Mutating an antibody Fv against barrier-to-autointegration factor-like protein

The target is human barrier-to-autointegration factor-like protein: MDNMSPRLRAFLSEPIGEKDVCWVDGISHELAINLVTKGINKAYILLGQFLLMHKNEAEFQRWLICCFGATECEAQQTSHCLKEWCACFL

The starting Fv, numbered sequentially along each chain, is: VH: QVQLVQSGAEVKKPGASVKVSCKAFGYTFTDYYMHWVRQAPGQGLEWVGWIYPYDGDTNYAQKFQGRVTMTRDTSISTAYMELSRLRSDDTAVYYCARGLHSSSPMDGIGYWGQGTMVTVSS VL: DIQMTQSPSSVSASVGDRVTIACRASQSVYNYLNWYQQRPGKAPQLLIYAATSLQSGVPSRFSGSGSGTDFTLTINSLQPEDFATYYCQQSFSRPWTFGGGTKLEIK

The predicted pose of the binder on its target:
């Protein structure tokens, strides 16, 4: 999308590195708190889970909603961000 | 270089409102959270809230909820904080300050304006 | 609200000394802990973010350590320009809160 959010654009512009989980597009402040509390504090951990689910967006979204209280919108944005990152770097 | 330039000092009576402006230079205004932090004379720092200029989303500390409004004008790269129903204990220097990293609300506060003294006295 | 307690409230030291400032959070803030320097009459400046990461342009004599609830700012080889008040601040949970400050005075 030509009008991609600043967050998505920034995330896609470089390797994942040691980025904090809150850098992933779709991760609101409240969702970030829930993730960090359960040990998911780095973007690469979230990417790892997405990859373990074979890039299945629906399964990943359900996991975020059920386990961390993501909204449907947040879950969709997050899986899209990770999928786009995979397309750019993998 | 990143620079935040705030409006000048204000003297107000209790019950009035004040609106402080913060003009941003040297970066893409919409990409970073803008925080507002105040400091009463001789006291420490107190977070008031933030605005995300991209979409105008705001979060305020509960003690200011209902009295503070943060807005922005992206065409002139300027953020605003308005505080209403002023009390003498609102006397403070008010800082606008940009988040450290693009689009992150949980960062340190990387770049600060020069501050705006707001004095509330009867 | 997460309370941030700094100690000491003030410290006197000489140029060349090593100074440590402690910050304790009332509950875990993980590594979402930042340190600021405020020189008299000036706006605060970020020194350390994410508990241990040195902000660009900050001298290497400054370092941060700790995680969870207990954090330390260390200044090695104190310089005259380090006269300032230092604040810790958590960015984990709203409202974002600051410690009460530590005033560093040179003897």

All structures and binding effects here are predicted from computer-built interfaces, not measured.

The first candidate carries heavy p.Ser103Ala, in CDR-H3, where the serine rests against target Arg7. The mutation is predicted to make the antibody bind no differently. Alanine keeps the contact and adds a backbone hydrogen bond to Arg7, so the hydroxyl seems dispensable. The parent sequence, meaning the best design so far, stays unchanged.

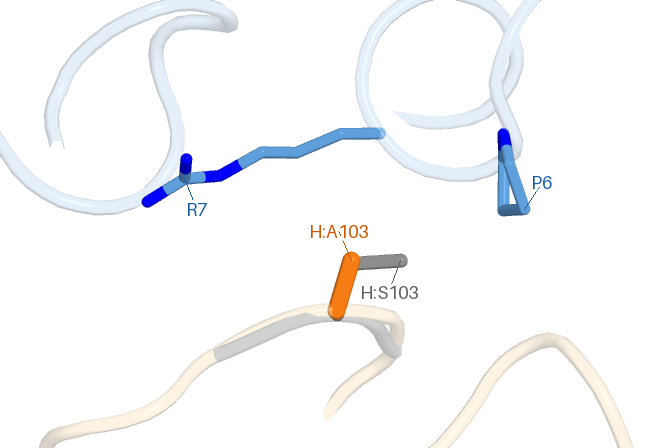
Heavy p.Ser103Ala beside target Pro6 and Arg7, with the old side chain gray, the new one orange and target residues blue. These views use one predicted model apiece and draw its polar contacts as dashes; a bond that most other predictions lack is treated as absent in the text.

Heavy p.Pro105Phe replaces a CDR-H3 proline that only grazes target Arg7. This variant is predicted to bind better and becomes the parent sequence. The phenylalanine lies against target Cys22, Ser28 and His29, probably covering surface that the proline leaves open.

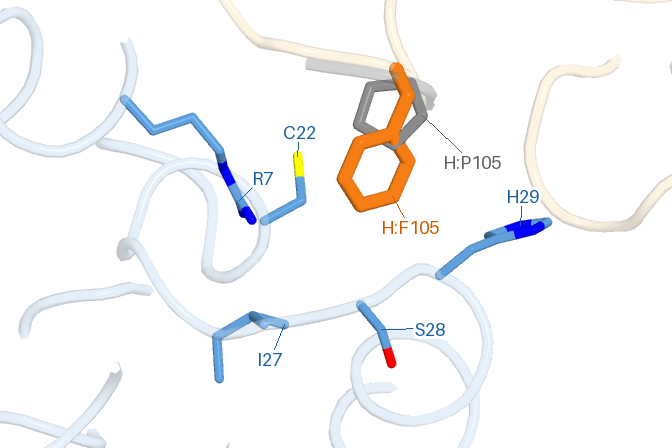
Heavy p.Pro105Phe with target Arg7, Cys22, Ser28 and His29.

Light p.Arg94Lys changes a CDR-L3 arginine that hydrogen-bonds to target His29 and forms a salt bridge with target Glu30. The modelled interaction is preserved, and the parent sequence stands. Lysine touches His29 but makes neither bond, suggesting that neither is essential.

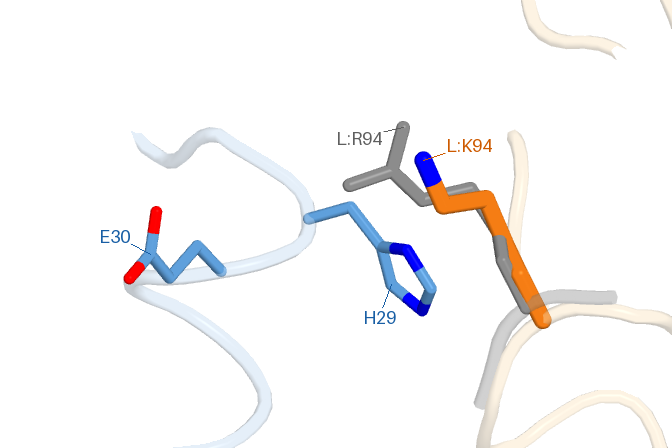
Light p.Arg94Lys with target His29 and Glu30.

The next candidate combines heavy p.Ser102Val, p.Ser103Ala and p.Gly108Ala with light p.Arg94Lys. Heavy Ser102 skims target Pro6 and Ala10, heavy Ser103 hydrogen-bonds to the backbone of target Arg7, heavy Gly108 has no lasting contact, and light Arg94 holds target His29 and Glu30. The modelled complex appears more stable, and all four mutations enter the parent sequence.

Heavy Val102 now sits against Pro6 and Ala10, a plausible nonpolar match. Heavy Ala103 and light Lys94 keep contact but lose their predecessors' polar bonds, while heavy Ala108 still has no steady partner. Valine is an attractive explanation, but its effect is not isolated.

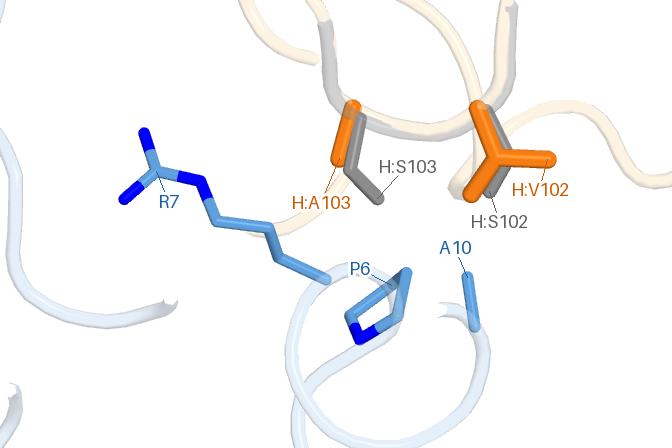
Heavy p.Ser103Ala and p.Ser102Val with target Pro6, Arg7 and Ala10.

Heavy p.Phe105Gly comes with light p.Asn31Lys, p.Lys94Arg and p.Trp96Arg. The phenylalanine covers target Cys22, Ser28 and His29; light Lys94 and Trp96 also touch His29, and light Asn31 has no regular contact. This candidate is predicted to be looser than the parent sequence and is dropped. Heavy Gly105 and light Arg96 hardly reach His29, light Lys31 stays unengaged, and light Arg94 regains its bonds. Stripping two aromatic rings from around His29 may be the cost, though no single mutation can be blamed.

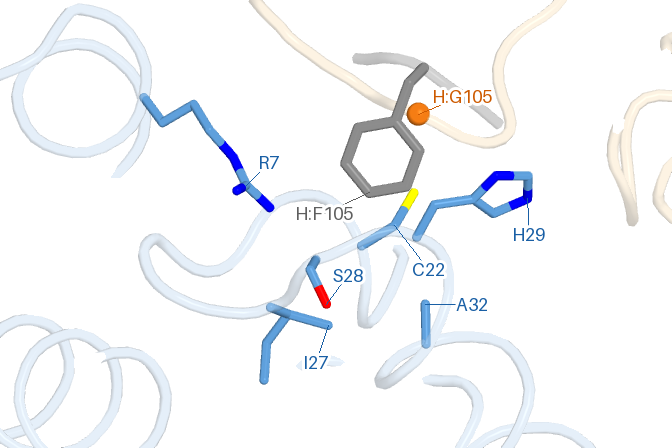
Heavy p.Phe105Gly with target Cys22, Ser28, His29 and Ala32.

Heavy p.Phe105Pro alone takes the aromatic ring away from target Cys22, Ser28 and His29. Its predicted effect on binding is neutral, so the parent sequence keeps phenylalanine. Proline only brushes target Arg7 and His29, but heavy Ala103 gains a backbone hydrogen bond to Arg7, and light Lys94 a salt bridge with target Glu30. These may compensate, so the ring's earlier advantage seems to depend on the surrounding sequence.

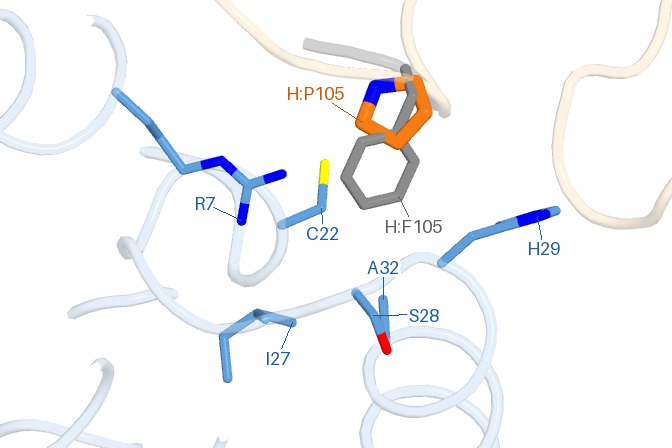
Heavy p.Phe105Pro with target Arg7, Cys22, Ser28 and His29.

Light p.Pro95Asp alters a CDR-L3 residue with no sustained target contact. It is predicted to make the antibody bind better and joins the parent sequence. Aspartate has no steady contact either, but neighboring light Lys94 now forms a salt bridge with target Glu30, while light Trp96 leaves target His29. Replacing a rigid proline may let the loop settle differently.

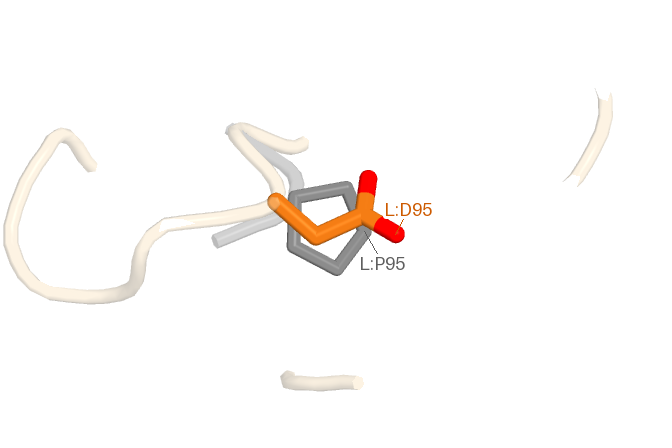
Light p.Pro95Asp, with no target residue near enough to draw.

Light p.Lys94Tyr replaces the lysine that touches target His29 and pairs with target Glu30. This variant is expected to bind worse and is dropped. Tyrosine touches both residues but offers no positive charge to the acidic glutamate, a likely reason for the loss.

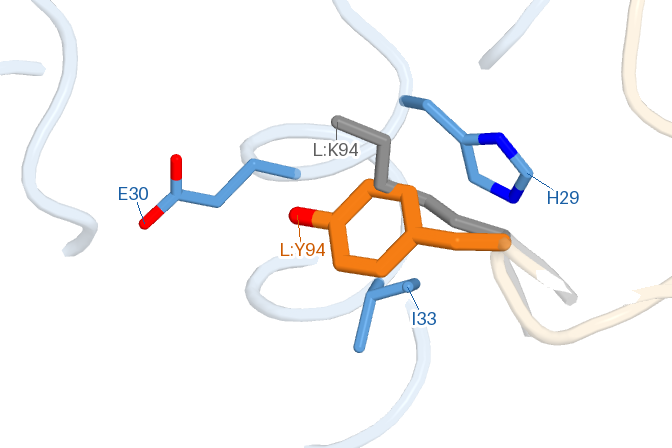
Light p.Lys94Tyr with target His29, Glu30 and Ile33.

Another candidate joins heavy p.Thr30Tyr, p.Asp31Phe and p.Ala103Tyr with light p.Tyr32Thr. Heavy Thr30 grazes target Pro6, heavy Asp31 forms a salt bridge with target Arg9, and heavy Ala103 nestles against target Pro6 and Arg7. Light Tyr32 hydrogen-bonds to target Asp20 and touches target Val36. The predicted interaction is greatly weakened, and the parent sequence stands. No reliable binding arrangement emerges, so new contacts cannot be read. Lost polar partners and crowding at heavy position 103 are both possible causes.

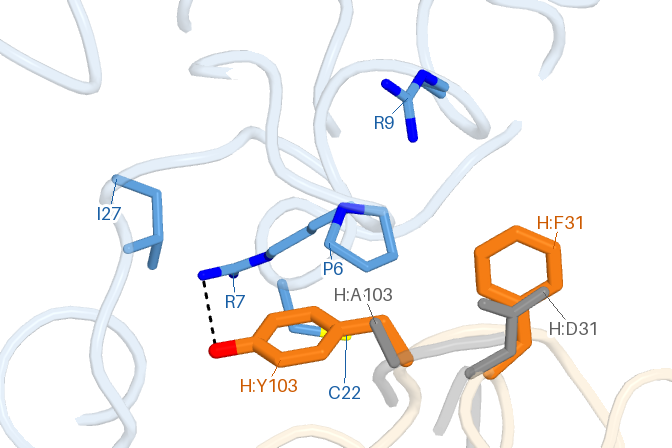
Heavy p.Ala103Tyr and p.Asp31Phe with target Pro6, Arg7 and Arg9.

Heavy p.Phe105Ile accompanies light p.Ser91Val, p.Phe92Lys and p.Lys94Gln. All four old residues meet target His29, the serine only faintly; light Phe92 also covers target Ile33 and Val36, and light Lys94 pairs with target Glu30. The modelled complex appears as stable as with the parent sequence, which is retained.

Heavy Ile105 keeps most of the ring's contacts, while light Val91 has no steady partner. Light Lys92 keeps a backbone hydrogen bond to His29 but loses Val36, and light Gln94 trades the salt bridge for a hydrogen bond to His29. New contacts from heavy Met106 to target Ala32 and Ile33, and from light Tyr30 to target Thr37, may offset the losses.

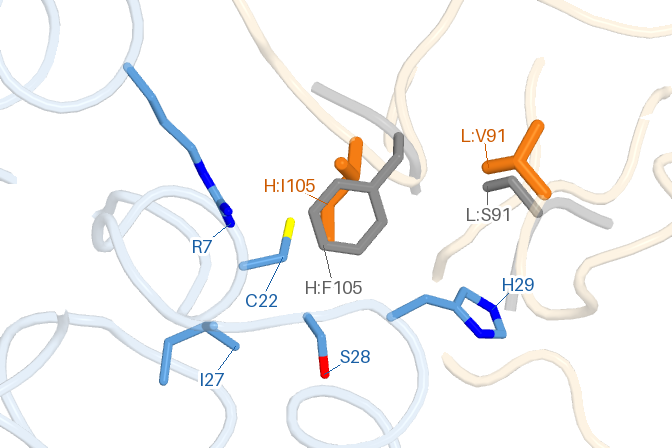
Heavy p.Phe105Ile and light p.Ser91Val with target Cys22, Ser28 and His29.

Light p.Lys94Asn again changes the lysine beside target His29 and Glu30. The prediction is probably looser binding, so lysine stays. Asparagine hydrogen-bonds to His29 but loses Glu30, and a short, neutral side chain may need help elsewhere to make up for the charge.

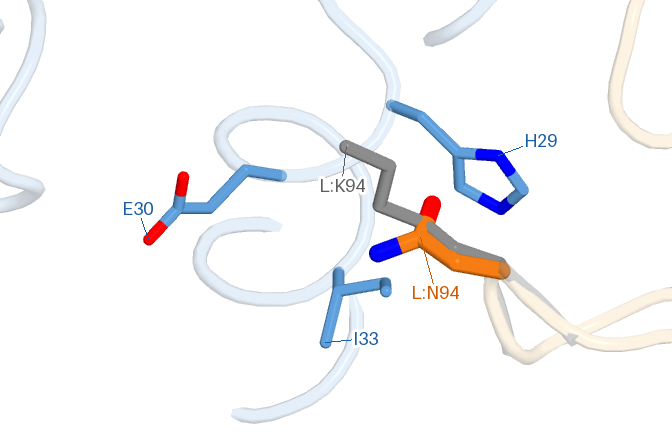
Light p.Lys94Asn with target His29, Glu30 and Ile33.

Light p.Lys94Arg puts the original residue in place of that same salt-bridging lysine. Its computed effect is neutral, leaving the parent sequence unchanged. Arginine touches target His29 and Glu30 without a salt bridge here, suggesting that nearby positive charge matters more than one exact pairing.

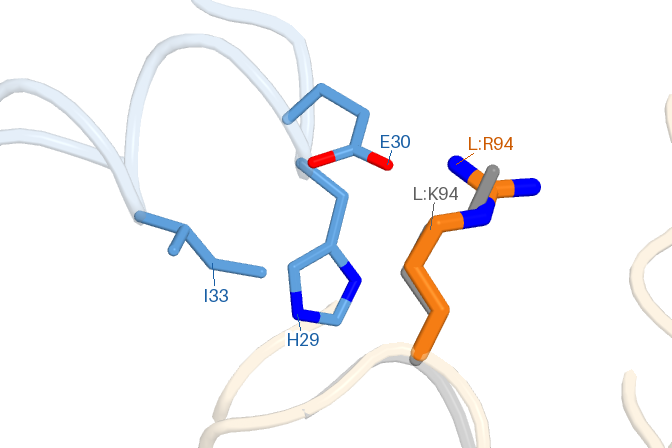
Light p.Lys94Arg with target His29, Glu30 and Ile33.

Heavy p.His101Glu changes a CDR-H3 histidine that leans on target Trp23. It is predicted to make no difference to binding and is not kept. Glutamate still meets Trp23, so this contact seems not to require a ring, although new hydrogen bonds elsewhere, to target Asn3 and Arg7, could mask a cost.

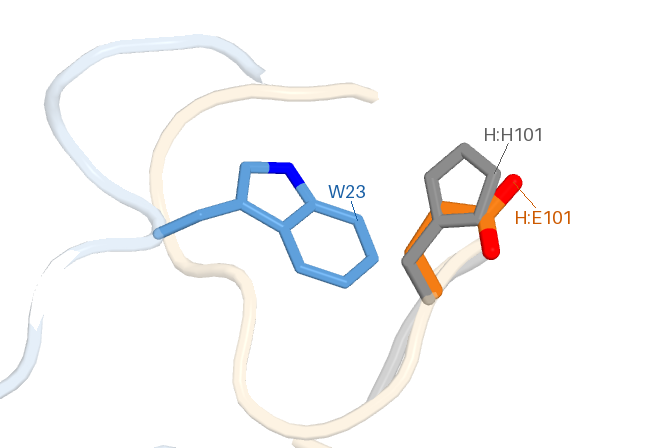
Heavy p.His101Glu with target Trp23.

Heavy p.Val102Ser, p.Ala103Ser and p.Phe105Pro, with light p.Lys94Arg, restore four starting residues. The outgoing heavy residues together cover target Pro6, Arg7, Ala10, Cys22, Ser28 and His29, while the lysine pairs with target Glu30. This variant is predicted to bind worse and is dropped. Heavy Ser103 hydrogen-bonds to Arg7 and light Arg94 keeps the salt bridge, but heavy Ser102 scarcely reaches Pro6 and Ala10, and heavy Pro105 loses Ser28 and His29. The added hydrogen bonds apparently do not repay the combined loss of packing.

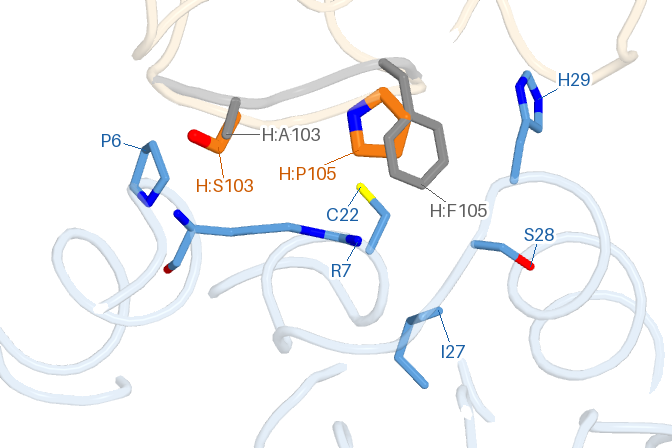
Heavy p.Phe105Pro and p.Ala103Ser with target Pro6, Arg7, Cys22 and His29.

Heavy p.Phe105His swaps the ring lying against target Arg7, Cys22, Ser28 and His29. The modelled interaction is preserved, and phenylalanine stays. Histidine still touches His29 and hydrogen-bonds to Arg7 and the backbone of target Ile27, plausibly exchanging nonpolar contact for polar bonds.

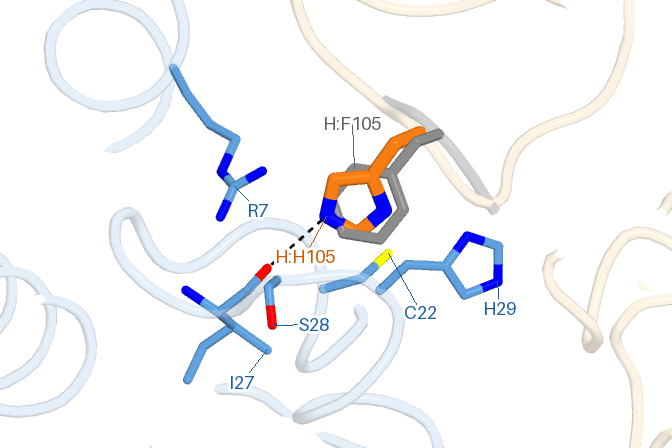
Heavy p.Phe105His with target Arg7, Ile27 and His29.

The best design overall carries heavy p.Ser102Val, p.Ser103Ala, p.Pro105Phe and p.Gly108Ala with light p.Arg94Lys and p.Pro95Asp. It is predicted to bind far better than the starting Fv, with a confidently modelled interface.

Its sequence is: VH: QVQLVQSGAEVKKPGASVKVSCKAFGYTFTDYYMHWVRQAPGQGLEWVGWIYPYDGDTNYAQKFQGRVTMTRDTSISTAYMELSRLRSDDTAVYYCARGLHVASFMDAIGYWGQGTMVTVSS VL: DIQMTQSPSSVSASVGDRVTIACRASQSVYNYLNWYQQRPGKAPQLLIYAATSLQSGVPSRFSGSGSGTDFTLTINSLQPEDFATYYCQQSFSKDWTFGGGTKLEIK

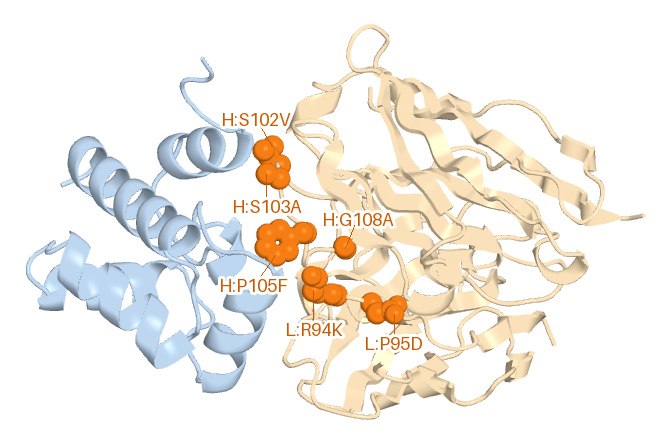
The whole final complex, with the target pale blue, the antibody pale orange and side chains that differ from the start as orange spheres.

Against this target, the predictions favor a heavy CDR-H3 that supplies close packing: valine at 102 against target Pro6 and Ala10, a small residue at 103 beside target Arg7, and phenylalanine at 105 with methionine at 106 over target Cys22 and His29. Heavy position 105 also accepts histidine and, in some backgrounds, isoleucine or proline. Heavy position 101 takes histidine or glutamate against target Trp23.

On the light chain, they favor lysine or arginine at 94 near target Glu30, and aspartate over proline at 95. The favored interface also keeps light Tyr32 bonded to target Asp20, light Phe92 against target Ile33 and Val36, and heavy Asp31 paired with target Arg9.

The predictions argue against a lone swap to a neutral residue at light position 94, and against shrinking several side chains around target His29 together. They most strongly disfavor adding aromatic bulk at heavy positions 30, 31 and 103 while removing light Tyr32, although those mutations are only tested as a group.